The target was holo-[acyl-carrier-protein] synthase: MIVGFGIDIMSTERIKKAIDRFGDRFIKRIYTSREIELVSRRKNQYEVYAAYWAVKEATMKALGTGNRMGVYFKDIEILHEKSGKPYLRLYNWSKKHADKLGVKNVAVSMSHLEDIVVGSVIFED

The starting binder was this nanobody, numbered sequentially along its chain: QLQLVESGGGLVQAGGSMRLSCAASRNIDDFLLGWHRQAPGKQRELVAKIVFPMPYYADSVKGRFTISRDNTKNTVYLQMNSLKVEDTAVYYCAAVELRTQTAYWGQGTQVTVSS

In silico complex, binder last:
């Protein structure tokens, strides 16, 4: 049974502007060291950072944070299987809340068109 | 510990503008910052937040309200333009510490929009 669903849209240009203005202050606040390492190997770095942001926001929506302002972005980590298939690791409050919802399976998808990226997350028990 | 004190509220005519300020007792760099409001007889709702550096807004205020911060003054602002009677509420400043997820709230400031 689906126990959570989230979708979010992000502009690659908004992420580029944030990185250009704030550099590592922004990057290290939002992304884990493994995410940063993976992005460093990609040609389309801004697009990947934007996709990861969208997935993190989609995850917060799927958790159903209500009127909370959100959770720590680094507690939602996007990783990839050898095939390239994305998956999530959750930590701290995000992990505890997913467990409380009975989450056993997670589906993650990302797509882009021009400047826009979309991230989606489904939690299943 | 973090203390938040709102100011700038009051009475304003519909169509007018008002700026709310929220002074924090210490550095706010490691916090998620936002504004909530509670109209009479209604539940408290999120108005705006900053997920550094990205602002987010409730649909009811998009294009009219702007959230910002000044880290040198440890202050968060809410610029409210084109105010409507529906915007009448007590406005609360909120901050969530990133590491602990501890939430801190101000005492609120009344905004009253007259027709």
């Amino acid at each position: 049974m689906i126990v959570g669903f989230g979708i979010d849209i992000m502009s690659t240009e908004r992420i580029k502007k944030a990185i250009d203005r704030f550099g590592d202050r922004f990057i290290k606040r939002i992304y884990t060291s493994r995410e940063i390492e993976l992005v460093s190997r990609r040609k389309n770095q801004y697009e990947v950072y934007a996709a990861y942001w969208a997935v993190k926001e989609a995850t917060m929506k799927a958790l159903g944070t209500g009127n909370r302002m959100g959770v720590y972005f680094k507690d939602i980590e996007i990783l990839h299987e050898k095939s390239g298939k994305p998956y999530l690791r959750l930590y701290n409050w995000s992990k505890k809340h997913a467990d409380k919802l009975g989450v056993k399976n997670v589906a993650v998808s990302m797509s882009h068109l021009e400047d826009i990226v979309v991230g989606s997350v489904i939690f299943e028990d | 510990q973090l203390q938040l004190v709102e100011s700038g509220g009051g009475l304003v005519q519909a169509g007018g503008s008002m700026r709310l300020s929220c002074a924090a007792s210490r550095n706010i760099d490691d916090f998620l910052l936002g504004w909530h409001r509670q109209a009479p007889g209604k539940q408290r709702e999120l108005v705006a937040k900053i997920v550094f550096p990205m602002p987010y807004y409730a649909d009811s205020v998009k294009g009219r309200f702007t959230i910002s911060r000044d880290n040198t003054k440890n202050t968060v602002y809410l610029q409210m333009n084109s105010l409507k009677v529906e915007d009448t509420a007590v406005y609360y400043c909120a901050a969530v510490e990133l590491r602990t997820q501890t939430a801190y709230w101000g005492q609120g400031t009344q905004v009253t929009v007259s027709s």

All structures and binding outcomes described here were computed, and none was measured in an experiment.

The first variant changed the binder's P to D at position 53, A to V at position 94 and V to Q at position 96. P53, in CDR2, had rested against target A18, F22 and F26, while the two CDR3 residues touched target M69. The combination was predicted to be very helpful and became the parent. D53 kept the F22 contact and formed a salt bridge with target R21, and V94 and Q96 stayed against M69. Binder Q96 and Q101 gained hydrogen bonds to target Y72 and D75, respectively. These links may have outweighed polar contacts lost by binder D29 and K49, though no single mutation could be credited.

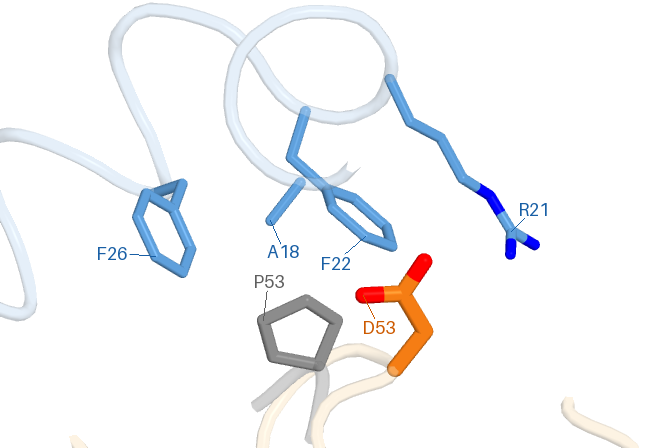
P to D at position 53 beside target A18, R21, F22 and F26, with the old side chain gray, the new one orange and target residues blue. The close-ups each come from a single predicted structure, whose polar contacts are dashed; the discussion ignores those that don't recur across predictions.

Next came L to Y at position 33, F to V at position 52 and Y to W at position 56. In the parent, L33 grazed target M69, Y56 touched target K61, and F52 sat among target F22, R25, F26, R29 and I30. This set was predicted to be very harmful. Y33 remained peripheral, W56 met target G66, and V52 reached only F22 and F26. Valine probably left part of the helical pocket empty.

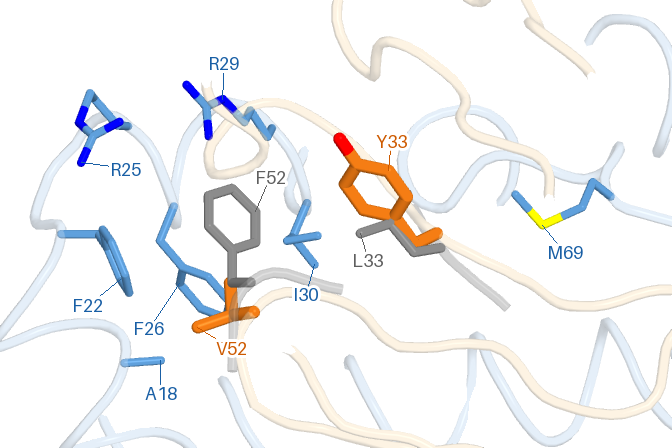
F to V at position 52 and L to Y at position 33, with target F22, F26, R29 and M69.

Another variant paired F to W at position 52 with T to F at position 100. F52 occupied that helical pocket, whereas T100 in CDR3 had no lasting target contact. The prediction was again of great harm. W52 retained target F22, R25 and F26 but lost R29 and I30, and F100 found no steady partner. The larger ring may have been the wrong shape for the pocket.

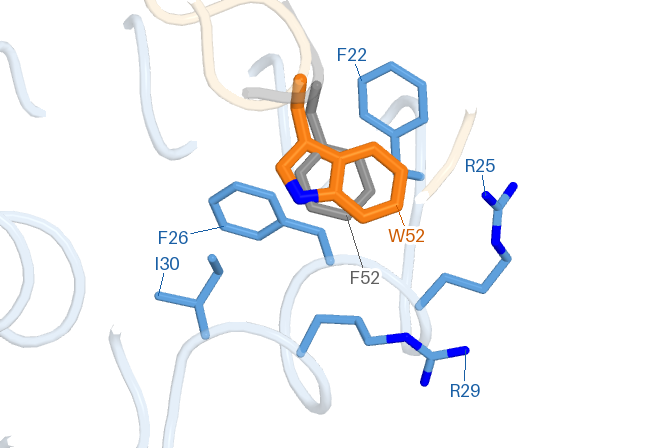
F to W at position 52 among target F22, R25, F26, R29 and I30.

In CDR1, D to R at position 30 was combined with G to D at position 34. D30 had formed salt bridges with target R25 and R29, and G34 only brushed target M69. The pair was predicted to be severely harmful. The variant could not be placed reliably on the target, so its contacts were unknown. Repulsion from a positive charge beside two arginines was a plausible contributor.

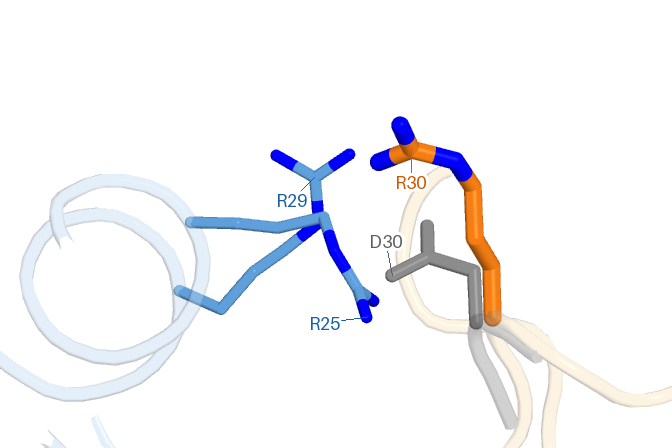
D to R at position 30 near target R25 and R29, with the variant laid onto the parent's pose.

The same sites then received D to N at position 30 and G to N at position 34, replacing the partner of target R25 and R29 and the glycine near target M69. These mutations were also predicted to be very harmful. N30 scarcely reached R25, and N34 made no consistent contact. Asparagine resembles aspartate but is neutral, which suggested that the charge mattered, although losing glycine could also have contributed.

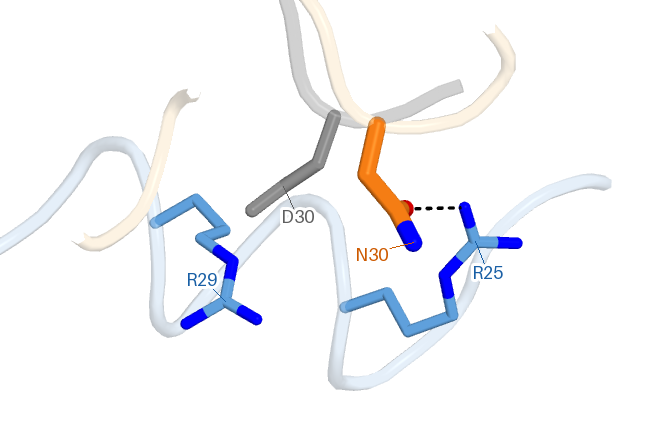
D to N at position 30 beside target R25 and R29.

A single mutation, Q to R at position 96, replaced a residue that touched target M69 and hydrogen-bonded to target Y72. It was predicted to be harmless but brought no clear gain, so the parent stayed. R96 still lay against M69 and bonded to its backbone, while binder Q101 lost its hydrogen bond to target D75. The gains and losses may have cancelled.

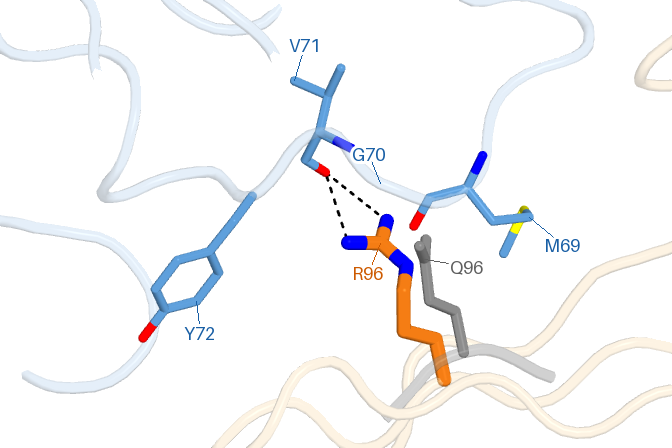
Q to R at position 96 with target M69, G70, V71 and Y72.

The following variant carried F to Y at position 52, V to L at position 94 and L to E at position 98. The old residues contacted the target's helical pocket, M69 and R29, respectively. Together, the changes were predicted to be harmful. Y52 lost target R25 and I30, L94 stayed on M69, and E98 formed a salt bridge with R29 and touched target Y72. The new charge pair perhaps could not offset a poorer fit at position 52.

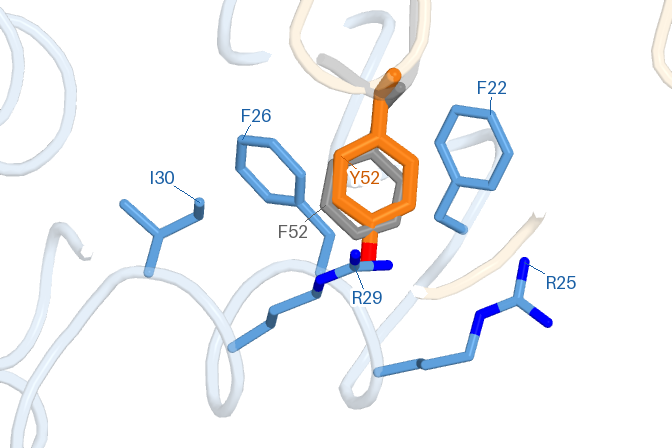
F to Y at position 52 among target F22, R25, F26, R29 and I30.

V to L at position 51 altered a CDR2 residue nestled against target W53 and F73. On its own, this mutation was predicted to be harmful. L51 kept F73 but exchanged W53 for target I30. Since both side chains are hydrophobic, shape was the likely cause, with compact valine better suited to the two aromatic rings.

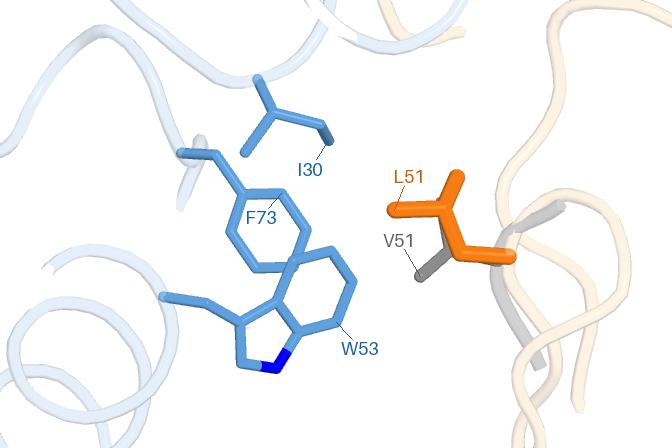
V to L at position 51 with target I30, W53 and F73.

M to L at position 54 came with V to A at position 94, a return to the starting residue there. M54 had touched target M10, R14, I15 and W53, and V94 lay against target M69. The pair was predicted to be helpful, and both mutations passed into the new parent. L54 kept R14 and W53 while trading M10 and I15 for target A18 and F26, and A94 still reached M69. Leucine may have fitted the helical surface better, but its effect was not isolated.

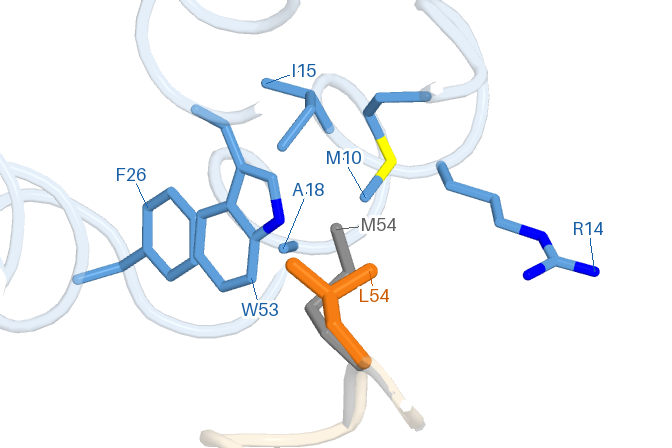
M to L at position 54 with target M10, R14, I15, A18, F26 and W53.

On this parent, F to Y at position 52 was joined by Q to Y at position 96. F52 still held its five pocket neighbors, and Q96 touched target M69. The predicted effect was harmful. Y96 added target Y72, but Y52 again lost target R25 and I30. The repeated loss suggested that the pocket accommodated tyrosine's hydroxyl poorly.

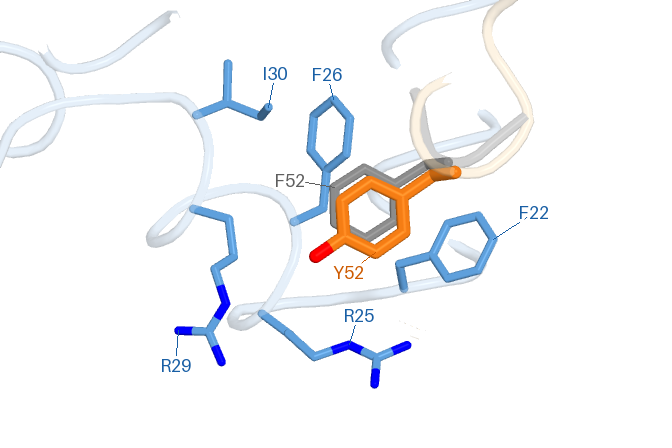
F to Y at position 52 beside target F22, R25, F26, R29 and I30.

The next mutations were D to Y at position 29 and F to I at position 52. D29 had made a backbone hydrogen bond to target R25, a residue that F52 also touched in the pocket. This pairing was predicted to be highly harmful. Y29 leaned on R25, while I52 reached only target F22 and F26. Binder L54 lost target A18, and binder Y56 moved from target K61 to D8 and M10. Like valine, isoleucine probably could not replace a flat ring.

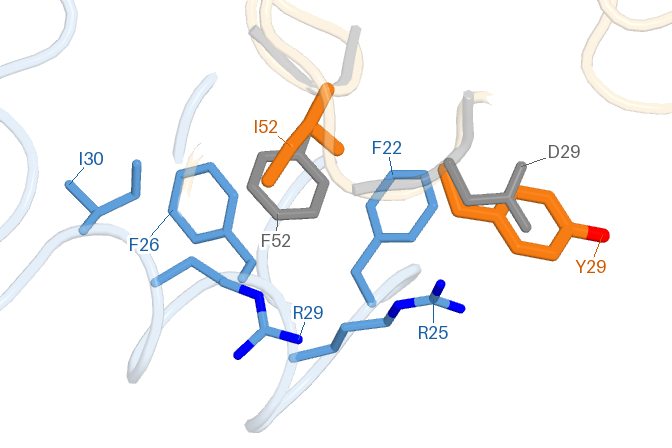
F to I at position 52 and D to Y at position 29, with target F22, R25, F26, R29 and I30.

D to E at position 30 was then tried with A to K at position 95. D30 bridged target R25 and R29, and A95 lay at the edge of target M69. The variant was predicted to be harmful. E30 kept only the R29 salt bridge, K95 stayed marginal, and binder D29 lost its bond to R25. The longer acid may have unsettled CDR1, though the lysine could also have been responsible.

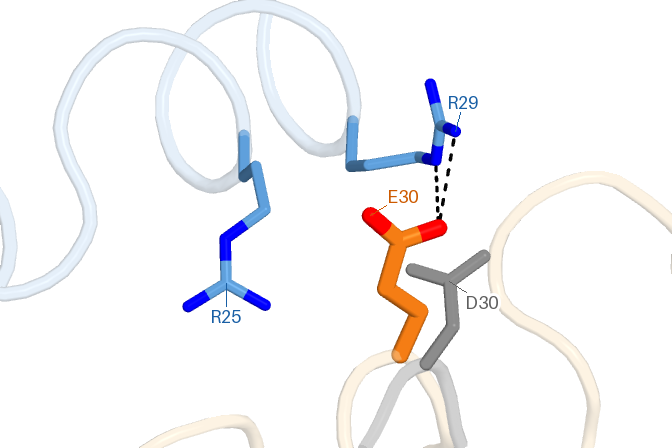
D to E at position 30 beside target R25 and R29.

Three CDR2 mutations followed: K to D at position 49, F to E at position 52 and Y to E at position 56. K49 had formed a salt bridge with target E57, F52 filled the pocket, and Y56 touched target K61. The trio was predicted to be very harmful, and no dependable binding arrangement emerged. Likely causes included an acid facing E57 and the cost of burying a charge among hydrophobic residues.

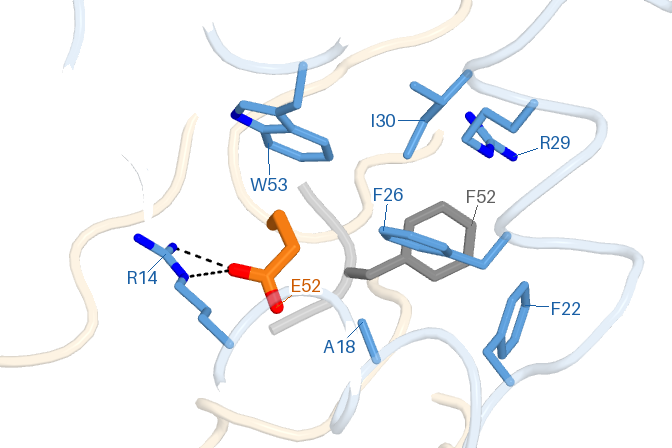
F to E at position 52 with target F22, F26, R29, I30 and W53.

Another variant combined F to W at position 52, L to V at position 54 and Q to Y at position 96. F52 sat in the pocket, L54 touched target R14, A18, F26 and W53, and Q96 touched target M69. A strongly harmful effect was predicted. W52 lost target R25, and V54 touched only target M10 and W53. Y96 added target G70 and a hydrogen bond to Y72, while binder Q101 lost its bond to target D75. Poorer CDR2 packing probably outweighed the additions.

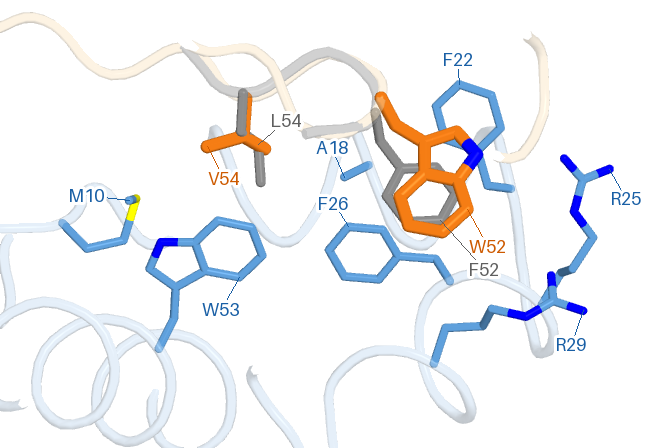
F to W at position 52 and L to V at position 54, with target M10, A18, F22, R25, F26 and W53.

D to E at position 30 returned alongside G to K at position 34 and Q to V at position 101. D30 paired with target R25 and R29, G34 skirted target M69, and Q101 touched target Y72 and bonded to D75. These changes were predicted to be very harmful. E30 kept both salt bridges this time, but V101 retained only Y72. K34 pressed against M69, which binder L32 and H36 no longer touched, and binder D29 lost its bond to R25. Crowding by lysine and the missing hydrogen bonds were plausible causes.

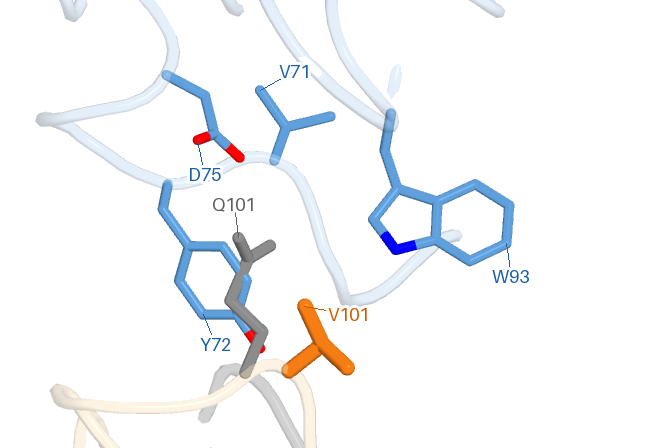
Q to V at position 101 with target V71, Y72, D75 and W93.

L to A at position 32 shortened a CDR1 side chain that had rested on target M69. The mutation was predicted to be helpful and was kept. A32 touched target V71, binder K49 gained a hydrogen bond to the backbone of target G70, and binder Q96 contacted V71 and bonded to its backbone. Removing bulk apparently let this target loop settle more closely against the binder.

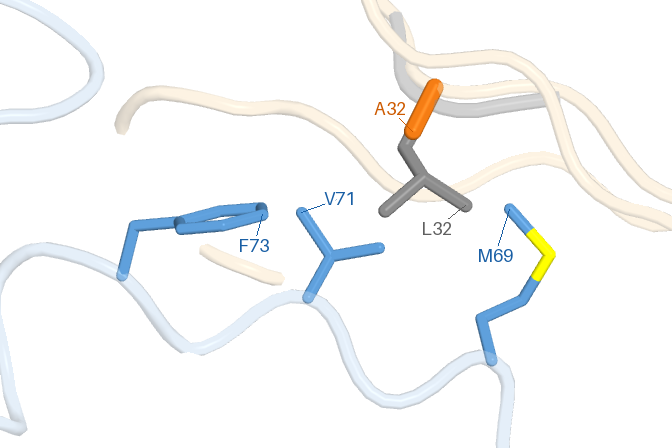
L to A at position 32 with target M69, V71 and F73.

That variant was the best overall and was predicted to bind far better than the start. It carried D53, Q96, L54 and A32 as its changes: QLQLVESGGGLVQAGGSMRLSCAASRNIDDFALGWHRQAPGKQRELVAKIVFDLPYYADSVKGRFTISRDNTKNTVYLQMNSLKVEDTAVYYCAAQELRTQTAYWGQGTQVTVSS

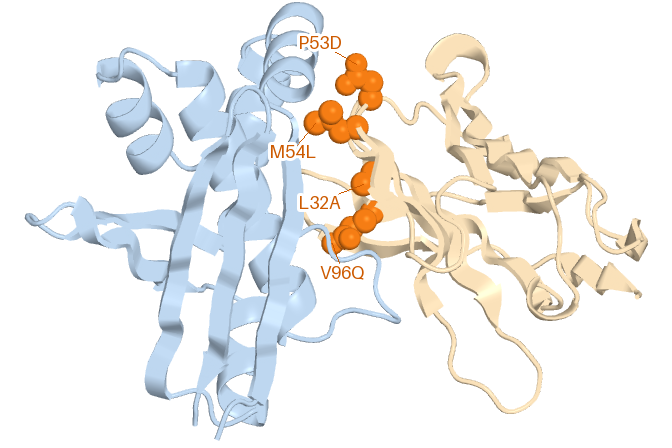
The final complex, with the target pale blue, the binder pale orange and side chains that differ from the start as orange spheres.

Against the target's helices, the predictions favored a closely fitted hydrophobic CDR2: valine at binder position 51 against target W53 and F73, phenylalanine at 52 in the pocket around target F22 and F26, and leucine at 54 alongside. They also favored complementary charges, with binder D30 facing target R25 and R29, binder D53 facing target R21, and binder K49 facing target E57. Along the target's M69 to Y72 loop, the preferred binder had small residues at 32 and 34, a hydrogen-bonding glutamine or arginine at 96, and glutamine at 101 reaching target D75.

The predictions argued against lengthening binder V51 to leucine and against replacing F52, D30 or G34. Every variant that altered one of those last three fared worse, although each also carried other mutations.